The target is an N-acetyltransferase from Lactobacillaceae, possibly a single domain of the enzyme. Its binding site spans helices, loops and a short stretch of strand, mixing hydrophobic and charged side chains.

Target sequence: MLFKYKNDYEKIAMGFLSFIPDLKEVSHVQSELAFYNQDDQHVLYLWQNDEGDFAGVVGVEIGTDFILVRHMSLSPAERTDTNLFRILNELAALYPDNRVMGSLDTAPLIAKWEQQQTKEMD

Starting nanobody: EVQLLESGGGLVQPGGSLRLSCAASGFSFSEYFMSWVRQAPGKGPEWVSGINGRLDITYYARSVKGRFTISRDNSKNTLYLQMNSLRAEDTAVYYCARLSEDDGGYSTEIKFDYRGQGTLVTVSS

Structure prediction before any mutation:
């Protein structure tokens, strides 16, 4: 289940973001969190697993007809195709009029998720 | 040269405890996500636990959560794993590992660029 980031979750969110190579430095993670807090077009979500634990983050940019997945980062224990596709399905359900898109870093994940949806339709 | 040296393994009865240590050198230890990975005989490697370098945020596999505690002492460049309530299925060689910079945060195959030679933990009556 996706929950909008709040400042109470700062340490948890920093931990997940710090897996991303460009955000390995603490100052870069802090800047990225500030970026997500500055407007409603850039939203950071925490992902809560079925056990009630926050187990990942998803950072998005909301456009007129798209949702750009800027960041995807999960606890090492939760990195499965099932969980990744579940998160993307939840995101798509939040924005039913927008197409989910990948950045350079997340495009392979989005492509895999779209391929899975095609197989399920067949 | 990056070096990771595990110690503290041994033979222990079910329900017992062990504390593993990993001495790190040749890199800025406090800047890296560090993990314990184990490999049981005839099985592939299994990620056990990890800890963030500067934030001290800890992560656990479901199979060990509540029984194992990862910690680090950045002043001593040392990683620890306190293992309590040990079970026969915990028998494995335990490796200290450094997360690769290429991990990306969502790869289903967690990438480690260095690991040590391992320390054997045997849980048997």
């Amino acid at each position: 289940m996706l929950f909008k980031y709040k400042n109470d979750y700062e340490k948890i969110a920093m931990g997940f973001l710090s897996f991303i190579p460009d955000l390995k430095e603490v100052s870069h993670v802090q800047s990225e969190l500030a970026f997500y807090n500055q407007d409603d077009q850039h939203v950071l979500y925490l992902w809560q697993n079925d056990e009630g634990d926050f187990a990942g983050v998803v950072g998005v940019e909301i456009g007129t007809d798209f949702i750009l997945v800027r960041h995807m980062s999960l606890s090492p224990a939760e990195r499965t195709d099932t969980n990744l596709f579940r998160i993307l399905n939840e995101l798509a359900a939040l924005y039913p009029d927008n197409r989910v898109m990948g950045s350079l870093d997340t495009a392979p994940l989005i492509a895999k998720w779209e391929q899975q949806q095609t197989k399920e339709m067949d | 040269e990056v070096q990771l040296l595990e110690s503290g393994g041994g033979l222990v009865q079910p329900g017992g405890s062990l504390r593993l240590s990993c001495a790190a050198s040749g890199f800025s230890f406090s800047e890296y996500f560090m993990s314990w990975v184990r490999q049981a005989p005839g099985k592939g490697p299994e990620w056990v636990s990890g800890i963030n370098g500067r934030l001290d945020i800890t992560y656990y596999a479901r199979s060990v959560k509540g029984r194992f505690t990862i910690s680090r002492d950045n002043s001593k460049n040392t990683l620890y794993l306190q293992m309590n309530s040990l079970r026969a299925e915990d028998t494995a060689v335990y490796y200290c590992a450094r997360l690769s910079e290429d991990d990306g945060g969502y790869s289903t195959e967690i990438k480690f660029d260095y690991r040590g030679q391992g320390t054997l933990v045997t849980v048997s009556s």

Residues are numbered sequentially along each chain, not by an antibody scheme. All structures and binding effects here are computed, and none has been checked by experiment. Each round mutates the parent sequence, the best nanobody so far.

Problem: What do D103A and T108W do together in CDR3?

Solution: They come out far behind in the prediction. In the parent, Asp103 forms a salt bridge with target Arg79, and Thr108 rests against target Arg79 and Thr80. The variant cannot be placed reliably, so the lost charge and the added bulk are both only suspects.

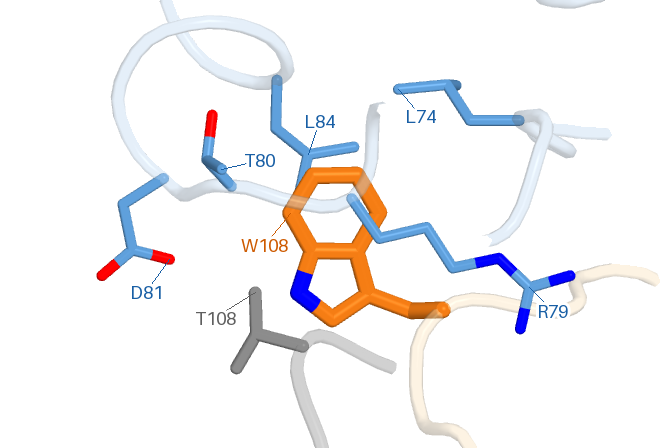
T108W, overlaid on the parent's pose near target Arg79 and Thr80, with the old side chain gray, the new one orange and target residues blue. In every panel, a dashed line is a polar contact in that particular model; some don't hold up in repeat predictions, and the text doesn't count them.

Problem: How does E31N in CDR1 fare alongside Y59L in CDR2?

Solution: The pair ranks worse. Asn31 removes a negative charge near target Glu25, which seems helpful. But Leu59 keeps only target Phe16 and Phe19, where tyrosine also reaches Pro76, and binder Asn52 loses its hydrogen bond to target Ser18. These losses may outweigh the relief.

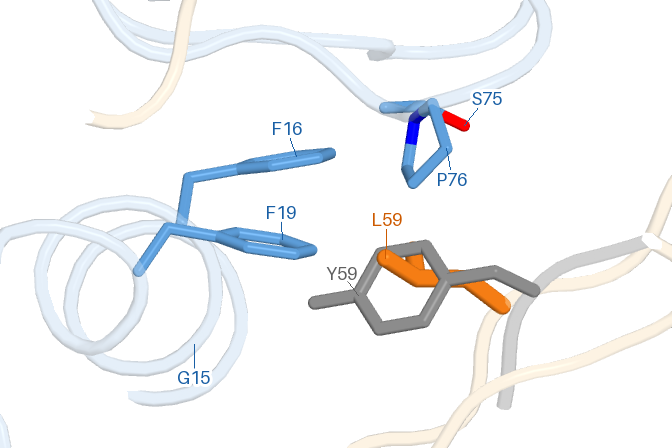
Y59L beside target Phe16, Phe19 and Pro76.

Problem: Suppose we combine L55Q, I57Y and E101Y. What follows?

Solution: They are predicted to diminish binding sharply. The parent's Leu55 and Ile57 lie against target Met14 and Lys11, respectively, while its Glu101 pairs with target Lys24. With no dependable model of the new complex, the blame cannot be divided.

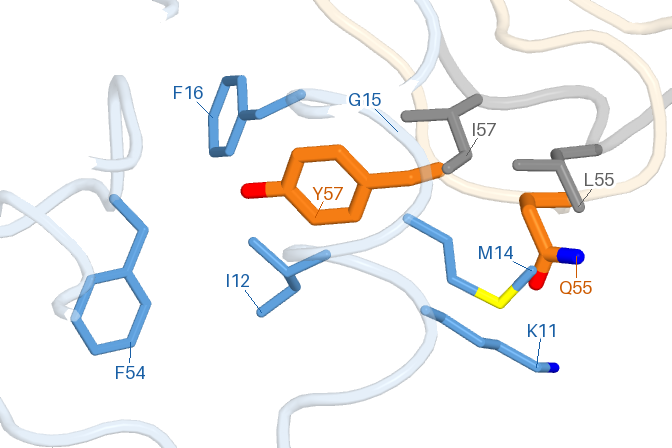
L55Q and I57Y near target Lys11 and Met14.

Problem: Does I110L, which moves a branch in a CDR3 side chain, matter?

Solution: It is expected to help, and joins the parent sequence. Isoleucine contacts target Pro76; leucine keeps that contact and adds target Arg79. Branching farther from the backbone apparently fits this surface better.

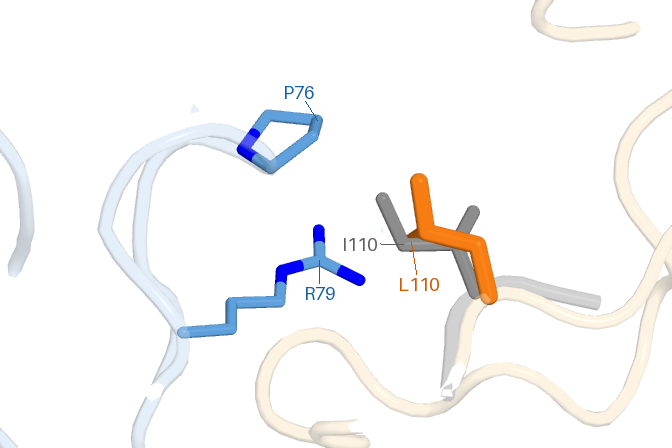
I110L with target Pro76 and Arg79.

Problem: What should we expect from Y59V, L99W and G105T?

Solution: This variant ranks far worse, and its placement is uncertain. In the parent, Tyr59 and Leu99 both touch target Phe19, and the Gly105 backbone hydrogen-bonds to target Leu74 and Arg79. Resizing any of these binder residues could spoil the fit.

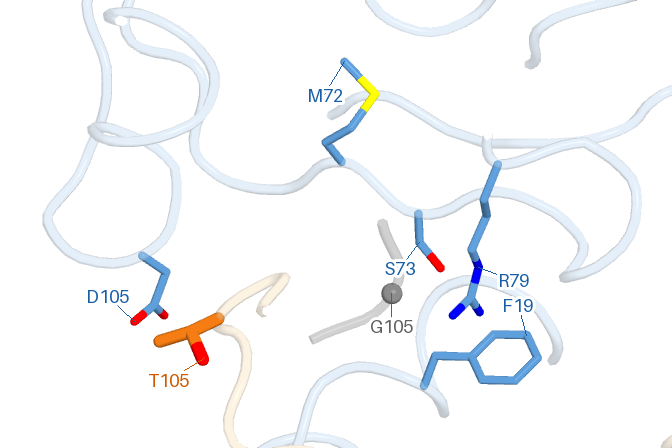
G105T, overlaid on the parent's pose, among target Phe19, Ser73 and Arg79.

Problem: Where do D103Q, S107Q and T108Y leave the design?

Solution: It comes out behind in the prediction. Tyr108 keeps threonine's contacts, reaches target Leu84 and hydrogen-bonds to target Asp81, while binder position 107 only grazes target Arg79 either way. Neutral Gln103, however, gives up the salt bridge to that arginine, plausibly costing more than the tyrosine gains.

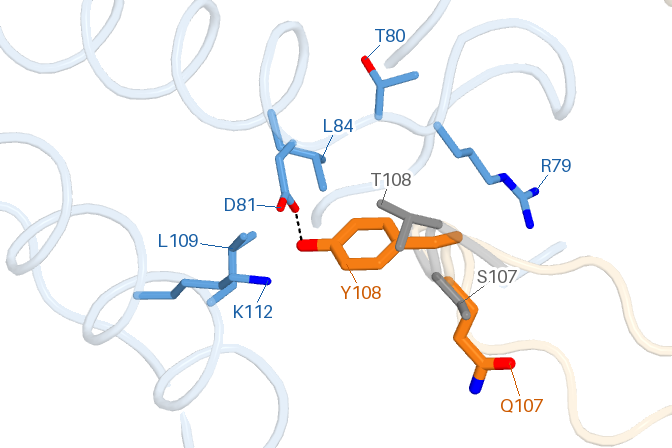
T108Y and S107Q near target Arg79, Thr80, Asp81 and Leu84.

Problem: What is the effect of L55S, D103L and G104R?

Solution: They are expected to hurt badly. They remove the leucine that meets target Met14 and the acid that pairs with target Arg79, and put a long, positive side chain where glycine skims target Phe19, Ile20, Pro21 and Met72. No trustworthy pose emerges to show which matters most.

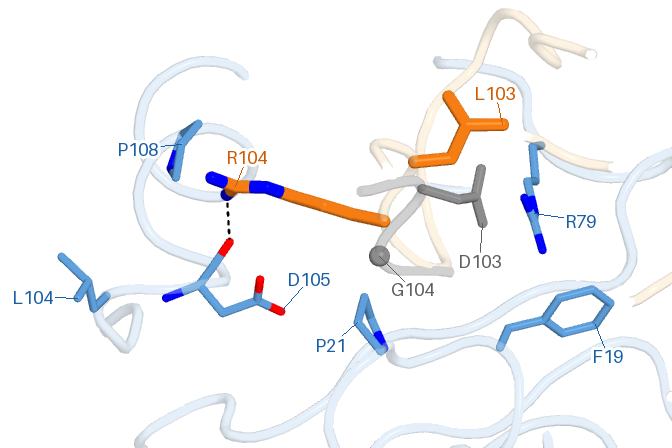
G104R and D103L near target Phe19, Pro21 and Arg79.

Problem: How do Y59K, D103G and G105P compare with the parent sequence?

Solution: They rank far worse, and the nanobody shifts. Pro105 retains backbone hydrogen bonds to target Leu74 and Arg79, but Gly103 loses the salt bridge. Lys59 leaves target Phe16, Phe19 and Pro76, bonding to the backbone of target Phe54. Although new contacts form, binder Trp47 and Leu55 part from target Pro76 and Met14, suggesting a poorer hydrophobic fit.

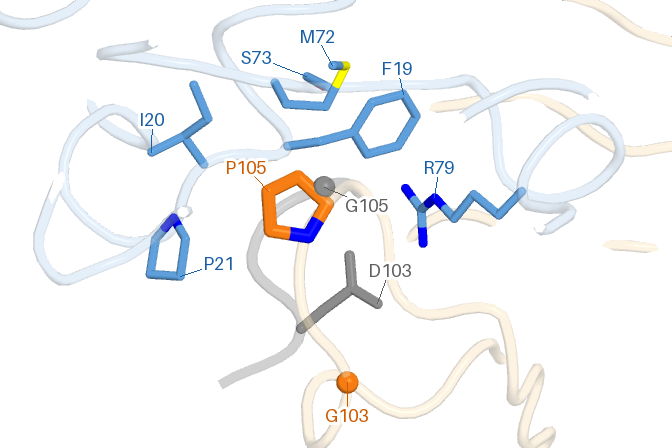
G105P and D103G with target Phe19, Ile20, Ser73 and Arg79.

Problem: What does E31Y do alone?

Solution: It ranks about the same and is not kept. Tyrosine settles against target Lys24, which glutamate only brushes, while binder Arg62 loses its packing against target Glu51. The two changes may cancel, or both may be minor.

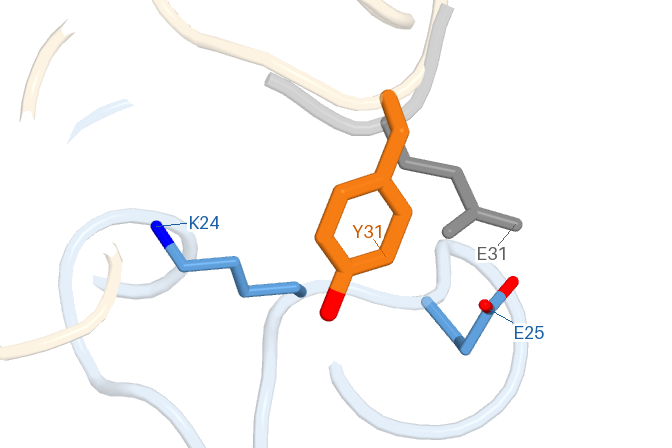
E31Y beside target Lys24 and Glu25.

Problem: And G105R alone?

Solution: It is predicted to diminish binding. Arginine reaches target Ile20, but the backbone hydrogen bonds to target Leu74 and Arg79 disappear, as does the bond from binder Tyr106 to the backbone of target Asp105. The long side chain probably keeps the loop from seating closely.

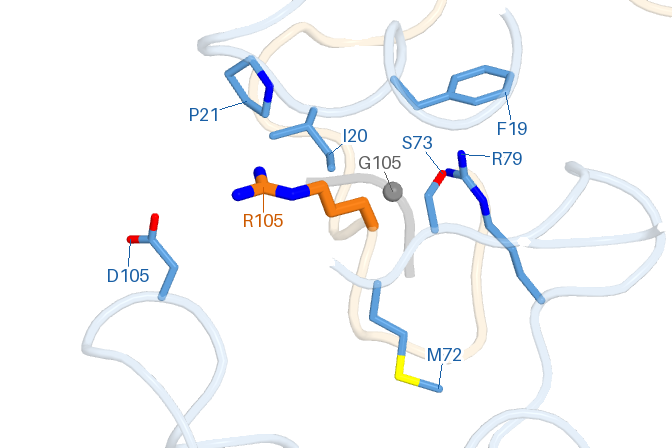
G105R among target Ile20, Arg79 and Asp105.

Problem: What happens when R54F accompanies G104V?

Solution: The pair comes out ahead in the prediction and enters the parent sequence. Binder Arg54 hardly reaches target Val26, whereas phenylalanine lies against both Val26 and Ser18; a nonpolar ring plausibly suits the valine. Val104 keeps glycine's glancing contacts, and the neighboring Gly105 backbone gains a hydrogen bond to target Ser73. Either mutation could be responsible.

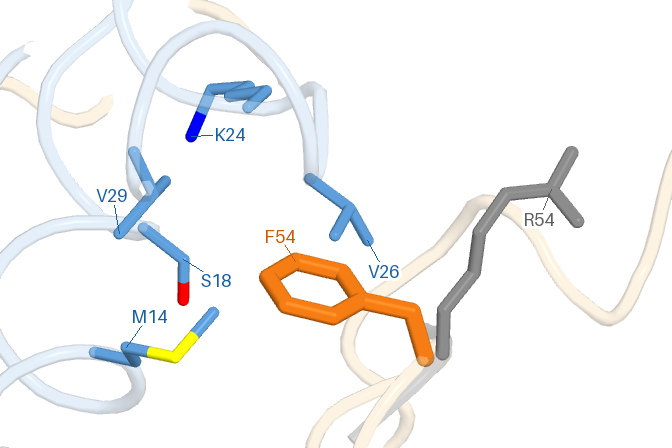
R54F near target Ser18, Lys24 and Val26.

Problem: What do F29L, D102T and V104T change?

Solution: They are predicted to boost binding, and all are carried forward. Binder positions 29 and 102 have no lasting target contact before or after, and Thr104 touches as lightly as valine. Binder Phe54 now also meets target Lys24, but the contacts do not clearly explain the gain.

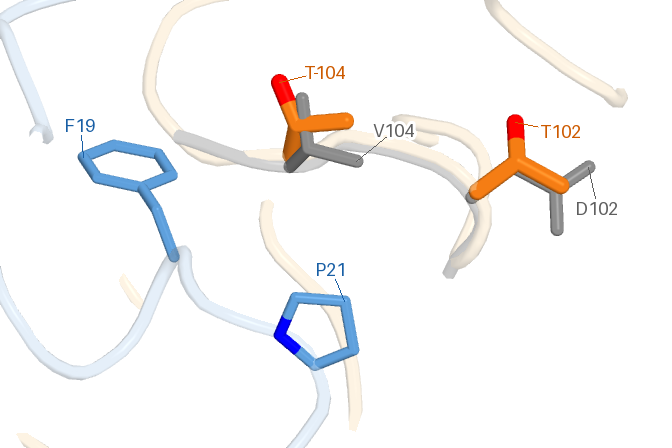
V104T and D102T with target Phe19 and Pro21.

Problem: How does the design respond to S28T, T102N and T104N?

Solution: It comes out about level in the prediction, so the parent sequence stands. Binder positions 28 and 102 remain off the target, and 104 remains marginal. A new salt bridge from binder Arg62 to target Asp50 brings no evident advantage.

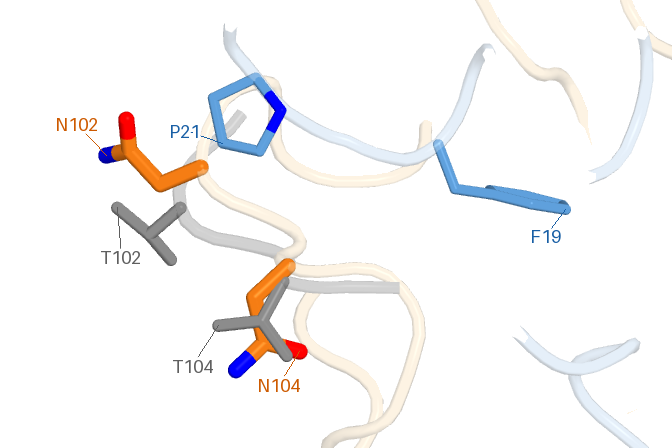
T104N and T102N with target Phe19 and Pro21.

Problem: What comes of reversing a charge with D103R?

Solution: It is expected to hurt greatly. The salt bridge to target Arg79 gives way to a faint contact with target Pro21, and the two arginines may repel. This lone mutation supports the inference that losing Asp103 contributes to the earlier setbacks.

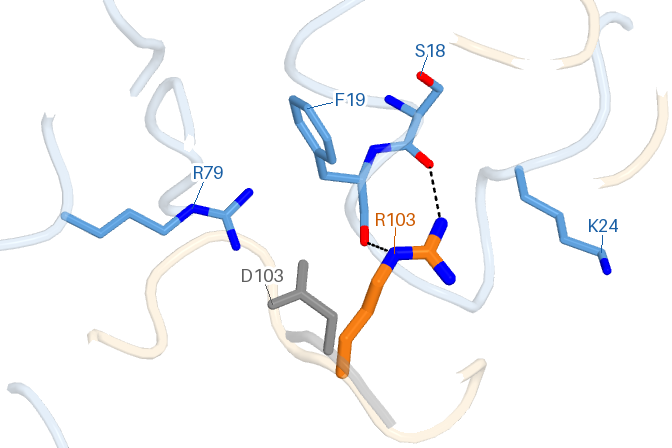
D103R with target Phe19, Lys24 and Arg79.

Problem: Does removing a methyl group with T104S make a difference?

Solution: The variant ranks about the same and is not adopted. Serine skims the same target residues as threonine, and binder Arg62 again pairs with target Asp50. The methyl group appears dispensable.

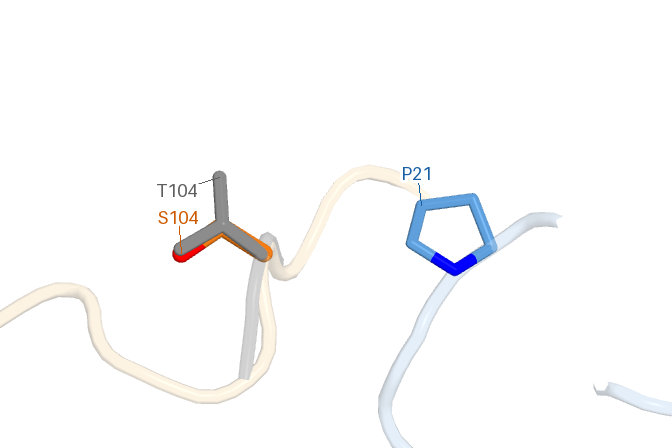
T104S beside target Pro21.

The best design is that of round 12, which ranks far better than the start and has a confidently predicted interface. It carries F29L, R54F, D102T, G104T and I110L.

Final nanobody: EVQLLESGGGLVQPGGSLRLSCAASGFSLSEYFMSWVRQAPGKGPEWVSGINGFLDITYYARSVKGRFTISRDNSKNTLYLQMNSLRAEDTAVYYCARLSETDTGYSTELKFDYRGQGTLVTVSS

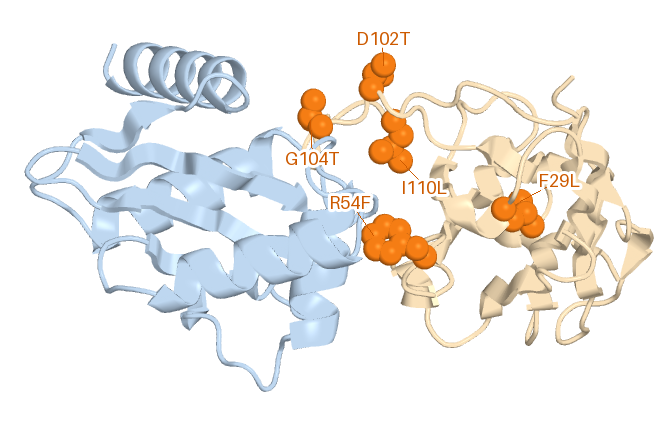
The final complex, with the target pale blue, the binder pale orange and side chains that differ from the start as orange spheres.

What, then, does this target want? The predictions favor a CDR3 fitted around target Arg79, with aspartate at binder position 103 for the salt bridge, glycine at 105 for close backbone hydrogen bonding, and leucine at 110 against target Pro76 and Arg79. Position 104 accepts threonine, serine or asparagine about equally.

The favored model also covers target Phe16, Phe19 and Pro76 with aromatic and nonpolar binder residues: Phe33, Trp47, Tyr59 and Leu99. Binder Phe54 meets target Val26, Leu55 meets target Met14, and Tyr106 meets target Met72 and Leu109, while framework Arg62 and Lys65 pair with target acids. None of these binder residues is tested alone, so their individual worth is less certain.

The predictions argue against arginine at binder positions 103 and 105, and every variant that replaces Asp103 or Tyr59 falls behind, even when it gains contacts elsewhere.